Target, the flagellar protein FliT from Brockia lithotrophica: MRGREGSSDTEEILAAWQKLTEDVRRSLAQDDLSGVLAALEARERWISAYGNTLSRALAEASRISLREKLLAEEEALRSALEDRRRALLAALEELRTRTRAERSYTAQSREEGGFPSGGLVDHKG

Starting binder, a nanobody (VHH): QVQLQESGGGLVQAGGSLRLSCTYSGQTFGILGMGWFRQAPGKERETVATIGLGTGRTQYADAVKGRFTISRDNAKDTVYLEMNSLKPEDTAVYYCASAFSFLRAREFDNWGQGTQVTVSS

A model of the two together, with the target as the first chain:
């Protein structure tokens, strides 16, 4: 009995991903921008830990439809977040400034305000 | 984590056609979108086209609309750029890139080595 090697690990990993994704949707529907940012960061950590495992599991031909559905849901989520991009980036910068002030000497002397990623999602295409 | 390999570049006559391919591997689940970019000698790198890997939604630079088509084949982990009605101005090194995270400093953070496209008049 090798529970570590069973397909139940993949199903649990996938269920956790879907729950994290739903957390983003719920927070977005409630205009809870801090909750959106927290859920997105949890998703990033989750992908870092389990992304290779999911990639291998979803590479099977029998799962191509599931993989495409999950990616389509992800792209839809990204599209929904784009309308709030300016507000989300501002909220993230405010959070980073507060965290920096709470732990150490502040870096208020930065010459450029805001996040480095401003507006580079795509070129006029 | 993510490896990108372009192919399909070369020399082509003006008015001709060429298809570029980009195969990606590794941690592919985290890739939300792919893009083609180009850099001509002495110019800044510019976006050519992007595609979402889930929905297939596309965006194009104005200079290539109606002539270029980006497409995906998720079964082969491959994205294509079909280039028609090529002009000498399309001469550049073409790069494939992947987008991994919405909130990163750069939208596209993994890049291929590039493939040369040369359009002769």
């Amino acid at each position: 009995m090798r529970g570590r090697e069973g397909s139940s690990d993949t199903e649990e990993i996938l269920a956790a991903w879907q729950k994290l994704t739903e957390d983003v949707r719920r927070s977005l529907a409630q205009d809870d921008l801090s909750g959106v940012l927290a859920a997105l960061e949890a998703r990033e950590r989750w992908i870092s830990a389990y992304g290779n495992t999911l990639s291998r599991a979803l590479a099977e031909a029998s799962r191509i439809s599931l993989r495409e559905k999950l990616l389509a849901e992800e792209e839809a989520l990204r599209s929904a977040l784009e309308d709030r991009r300016r507000a989300l980036l501002a909220a993230l910068e405010e959070l980073r400034t507060r965290t920096r002030a709470e732990r150490s000497y502040t870096a208020q002397s930065r010459e450029e305000g805001g996040f480095p990623s401003g507006g580079l999602v795509d070129h006029k295409g | 984590q993510v490896q990108l390999q372009e192919s399909g570049g070369g020399l082509v006559q003006a008015g001709g056609s060429l298809r570029l391919s980009c195969t990606y591997s590794g941690q592919t689940f985290g890739i939300l979108g792919m893009g083609w970019f180009r850099q001509a000698p002495g110019k800044e790198r510019e976006t050519v086209a992007t595609i979402g890997l889930g929905t297939g939604r596309t965006q194009y630079a104005d200079a290539v609309k109606g002539r270029f088509t980006i497409s995906r084949d998720n079964a082969k982990d491959t994205v294509y750029l079909e280039m028609n009605s090529l002009k000498p101005e399309d001469t550049a090194v073409y790069y494939c890139a992947s987008a991994f995270s919405f909130l990163r400093a750069r939208e596209f953070d993994n890049w291929g080595q590039g493939t040369q496209v040369t359009v002769s008049s």

The site lies on FliT's helices and mixes nonpolar side chains with charged ones. Every structure and binding outcome here is a computed prediction, with no assay behind it. Residues are numbered sequentially along each chain, not by an antibody scheme, and all substitutions are in the nanobody, whose binding loops are CDR1, CDR2 and CDR3.

## Across the loops

How do F29Y, L32E, G54N and A99N compare with the start, the initial running best? The variant is inferior by the score. Neither design has a reliable pose, so contacts cannot explain the difference.

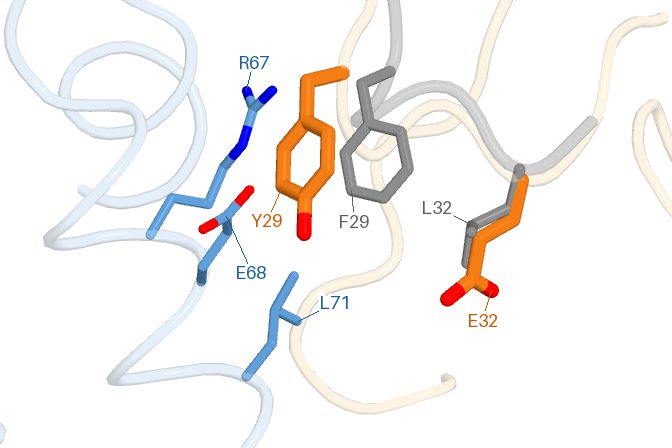
F29Y and L32E near target Arg67, Glu68 and Leu71, with old side chains gray, new ones orange and target residues blue. Dashes in these pictures mark polar contacts in a single prediction; the description keeps to bonds found in a majority of the models.

## Glycines and nonpolar residues

What about G26V, I31A, G52D and F102L? Their predicted effect is negative. The placement is again uncertain, and no substitution can be singled out.

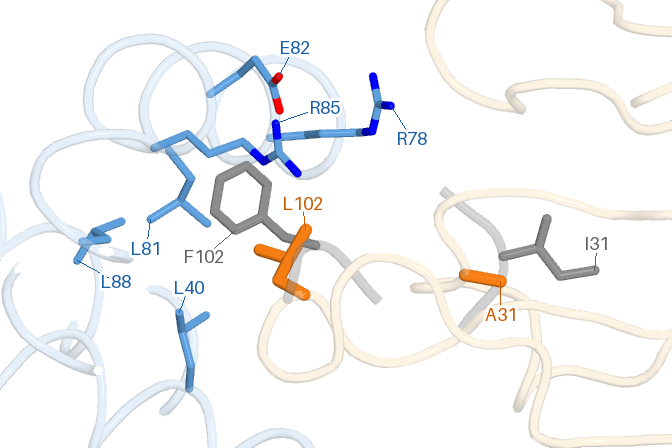
F102L and I31A with target Leu40, Arg78, Leu81 and Glu82.

## Position 105

Does A105G, in CDR3, matter alone? It is about level with the start by the score. Removing the methyl group frees the backbone, but binder Gly105 makes no consistent contact with FliT.

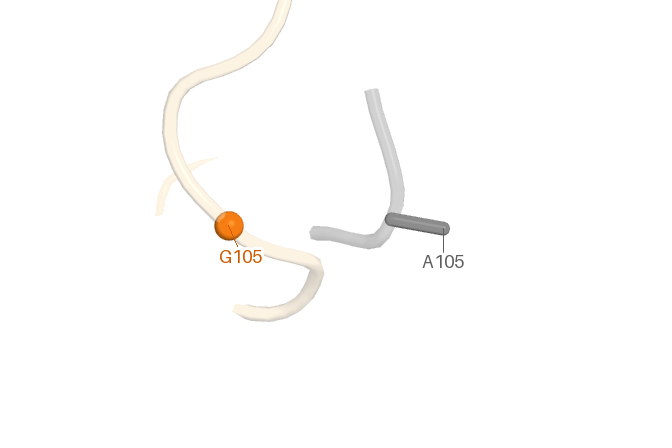
A105G, with no target residue close enough to draw.

## CDR2 with CDR3

What happens when G52L, A99S and S101N accompany A105G? This variant is expected to be a stronger binder and becomes the running best. A pose emerges in which binder Leu52 rests against target Glu75, while the three changed CDR3 residues make no lasting contact. Leucine offers a packing surface that glycine lacks, but the credit belongs to the set.

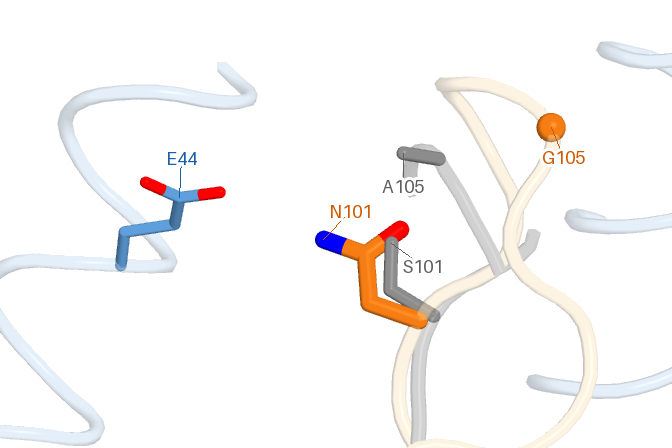
A105G and S101N near target Glu44.

## Position 107

What does E107D do in CDR3? No real change is predicted, and the running best stays. Both acids lack a persistent partner on FliT, which may be why length matters little. Elsewhere, binder Phe102 picks up contact with target Leu40, to no evident benefit.

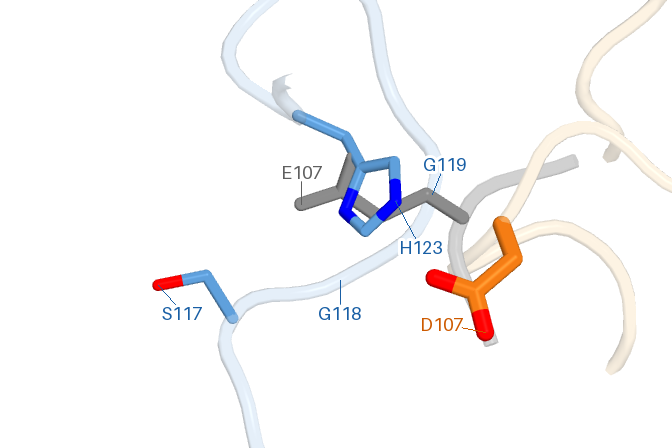
E107D with target Ser117, Gly118, Gly119 and His123.

## Position 102

How does F102Q fare in CDR3? It roughly ties the running best by the score and is not kept. Binder Phe102 lies against target Arg78, whereas the polar glutamine only grazes target Trp17, Leu40, Arg43, Glu44 and Ile47. The ring appears dispensable at this stage.

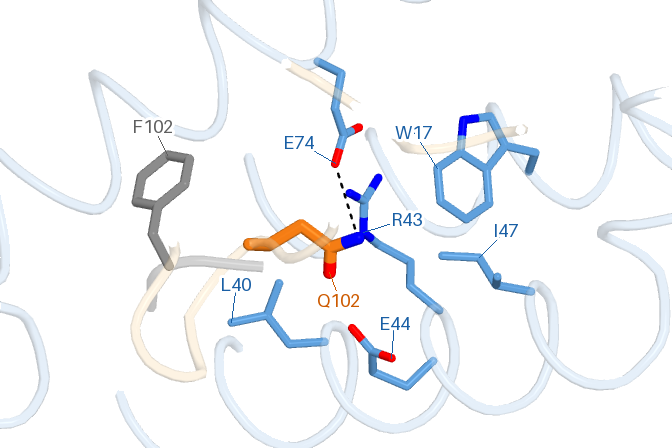
F102Q among target Trp17, Leu40, Arg43, Glu44 and Ile47.

## Position 55

What follows from T55P in CDR2? The result is a predicted loss. Binder Thr55 hydrogen-bonds to target Glu75 through both backbone and side chain. Proline has neither an amide hydrogen nor a hydroxyl to donate, which plausibly explains why the pose becomes uncertain.

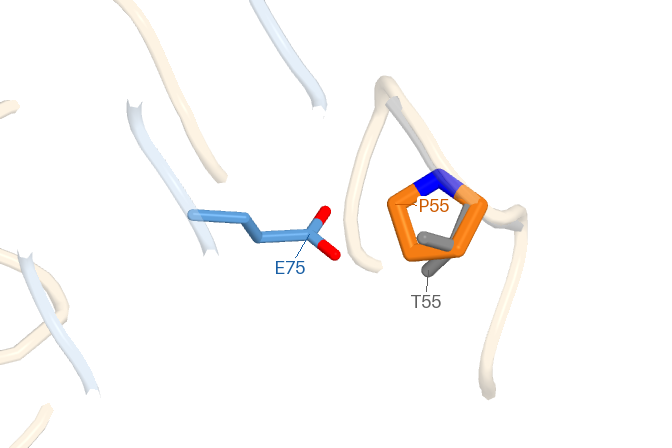
T55P beside target Glu75.

## Position 103

Does L103I, in CDR3, make a difference? The predicted effect is neutral, so leucine stays. Either isomer sits against target Leu40, suggesting that this nonpolar contact tolerates a change in branching.

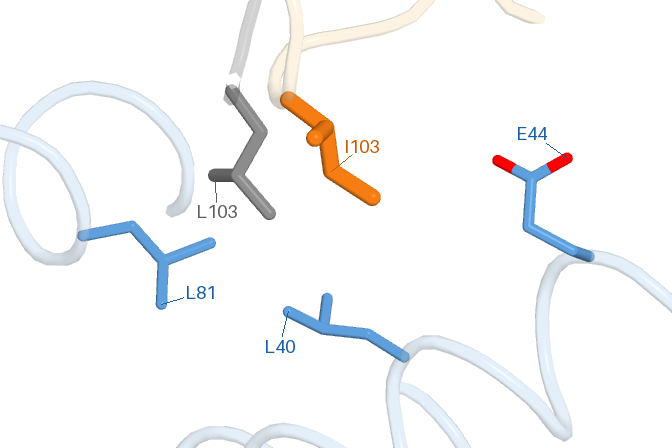
L103I with target Leu40, Glu44 and Leu81.

## CDR1 with CDR3

How do I31W, L32W, N101H and F102Q perform together? The variant is expected to be a weaker binder than the running best. Binder Ile31 had brushed target Leu71, and binder Leu32 had nestled against target Glu74 and Arg78; now no pose is dependable. F102Q was neutral alone, so suspicion falls on the others, perhaps the bulky tryptophans.

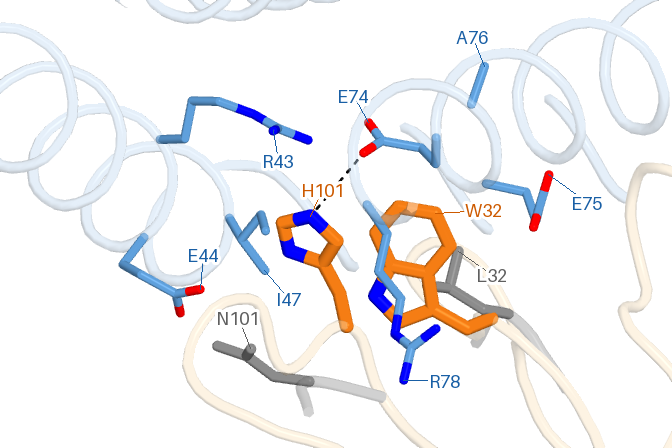
L32W and N101H with target Glu74, Glu75 and Arg78.

## Position 100

What does F100P do in CDR3? It brings a large predicted gain and becomes the running best. Binder Phe100 had no stable contact, and proline only skims target Arg78, so the effect is probably indirect: proline restricts the backbone and may reshape the loop.

The main contact changes are in CDR1. Binder Thr28 gains a hydrogen bond to target Arg67, and binder Phe29 gains packing against target Arg67 and Leu71. Meanwhile binder Gln27 gives up target Gly51 and a hydrogen bond to the backbone of target Ile47, and binder Leu32 leaves target Arg78.

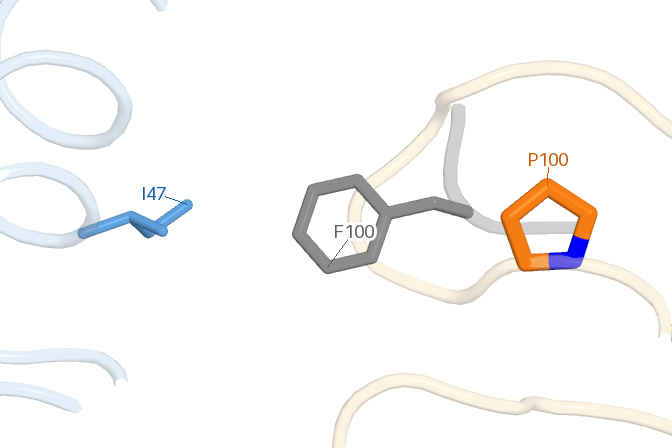
F100P near target Ile47.

## Positions 28, 52, 100 and 102

What is the effect of T28D, L52N, P100L and F102D? The variant is far inferior by the score and cannot be placed with confidence. In the running best, binder Thr28 hydrogen-bonds to target Ser55 and Arg67, binder Leu52 meets target Glu75, and binder Phe102 now lies on target Trp17 and Ile47. Aspartate should suit that nonpolar patch poorly, but losing the proline could also account for the result.

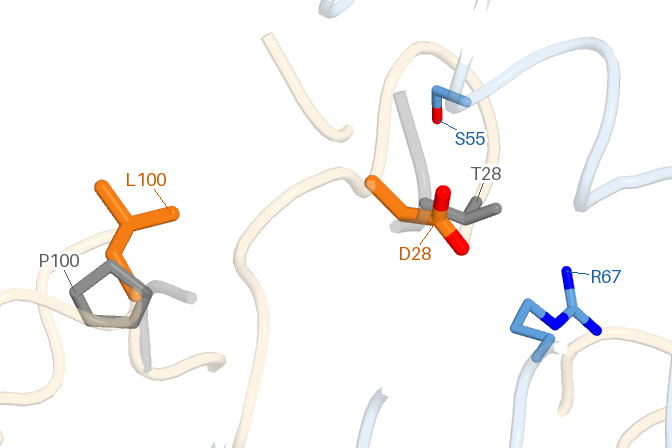
T28D and P100L with target Ser55 and Arg67.

## Positions 29, 52, 54 and 106

Where do F29L, L52F, G54D and R106N lead? They give a large predicted loss, with no settled pose. Binder Phe29 had filled a pocket lined by target Trp17, Leu54, Ser55, Leu58, Arg67, Leu70 and Leu71, which leucine may fill less well. The variant also removes binder Arg106's salt bridge to target Glu82 and puts an acid near target Glu68. Any of the four substitutions could contribute.

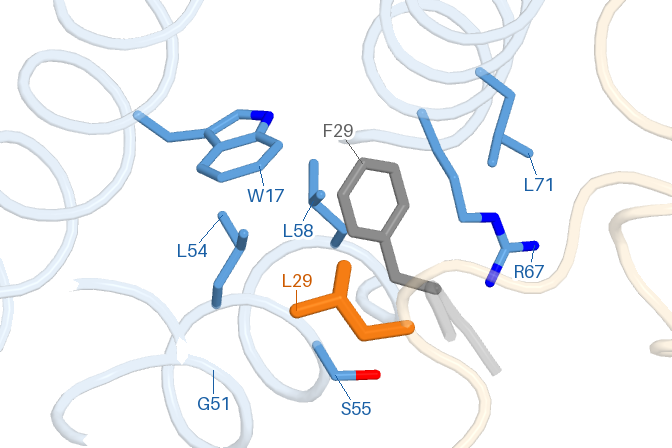
F29L among target Trp17, Leu54, Leu58, Arg67 and Leu71.

## Position 54

How does G54L fare alone in CDR2? The predicted effect is strongly negative. Binder Gly54 lightly touches target Glu68, Leu71 and Ala72, and with leucine the pose is no longer reliable. There may be no room for a side chain, or the loop may need glycine's backbone flexibility.

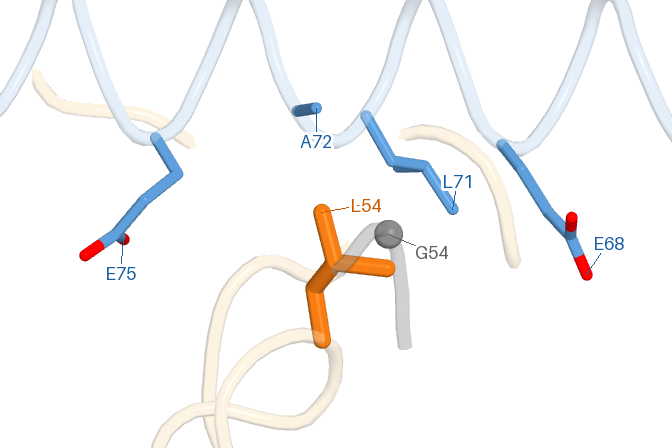
G54L beside target Glu68, Leu71, Ala72 and Glu75.

## Positions 31, 32, 55 and 100

What about I31S, L32Y, T55I and P100L? This variant is expected to be a much weaker binder, and its placement is doubtful. It alters binder Leu32, which sits against target Leu71 and Glu75, and binder Thr55, which rests on target Ala72. It also removes the proline, a plausible cause that is not isolated here.

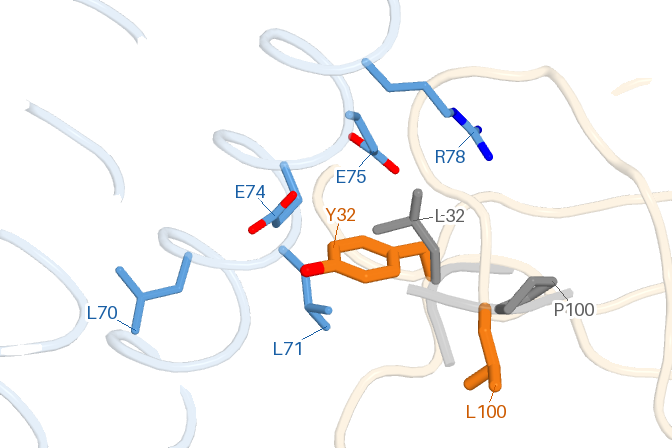
L32Y and P100L with target Leu71, Glu74, Glu75 and Arg78.

## Positions 29, 32, 104 and 106

How does the set F29Y, L32V, R104A and R106F compare? By the score it is greatly inferior, and no clear pose remains. Gone are the salt bridges from binder Arg104 to target Glu44 and from binder Arg106 to target Glu82. Tyrosine also brings a hydroxyl to a largely nonpolar pocket, and valine shortens a packing side chain. Their separate costs are unknown.

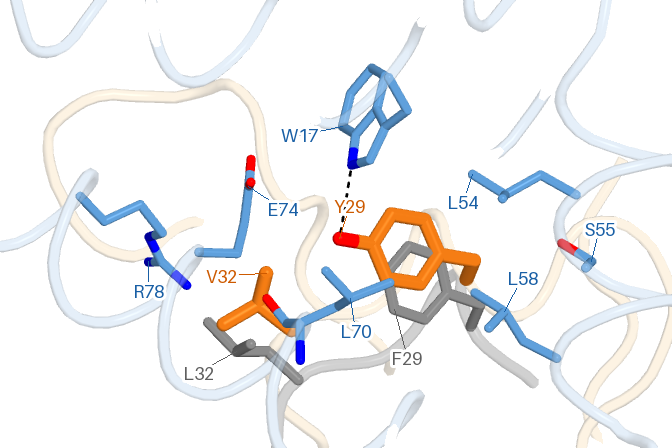
F29Y and L32V with target Trp17, Leu54, Leu58, Leu70 and Glu74.

## Position 32

What does L32D do alone in CDR1? A large loss is predicted. The leucine's packing against target Leu71 and Glu75 gives way to an uncertain pose. Aspartate offers less nonpolar surface and is probably repelled by target Glu75.

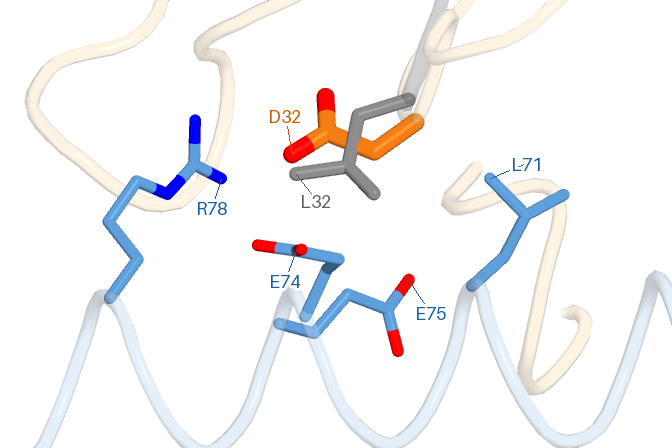
L32D with target Leu71, Glu74, Glu75 and Arg78.

## What FliT wants from a binder

The overall best carries G52L, A99S, F100P, S101N and A105G. It is far superior to the start by the score and has a confidently predicted interface.

Its sequence: QVQLQESGGGLVQAGGSLRLSCTYSGQTFGILGMGWFRQAPGKERETVATILLGTGRTQYADAVKGRFTISRDNAKDTVYLEMNSLKPEDTAVYYCASSPNFLRGREFDNWGQGTQVTVSS

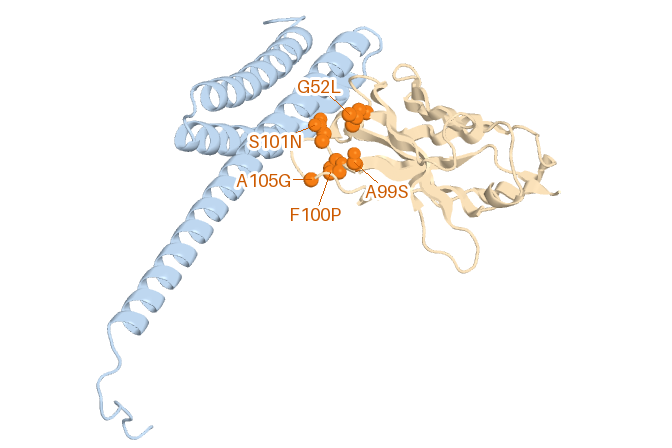
The final complex, with FliT pale blue, the nanobody pale orange and side chains that differ from the start as orange spheres.

The predictions favor nonpolar packing flanked by polar contacts. Binder Phe29 fills the pocket between target Trp17 and Leu71, while binder Gln27 and Thr28 hydrogen-bond to target Asn52, Ser55 and Arg67. Binder Leu32 and Leu52 cover the helix around target Glu75. In CDR3, binder Phe102 meets target Trp17 and Ile47, and binder Leu103 meets target Arg78 and Leu81, though both positions tolerated a substitution before the proline arrived.

Charged partners complete the modelled interface. Binder Arg104 and Arg106 pair with target Glu44 and Glu82, although Arg106 also lies near the like-charged target Arg78. In the binder's framework, Asp77 pairs with target Arg67 and Asn74 hydrogen-bonds to target Glu68.

Single substitutions give the firmest guidance: the predictions favor proline at binder position 100, glycine at 54 and leucine at 32. They argue against aspartate at 32, leucine at 54 and, in the earlier pose, proline at 55. Replacing binder Phe29, Leu52, Arg104 or Arg106 also looks risky, though that evidence comes only from combined substitutions.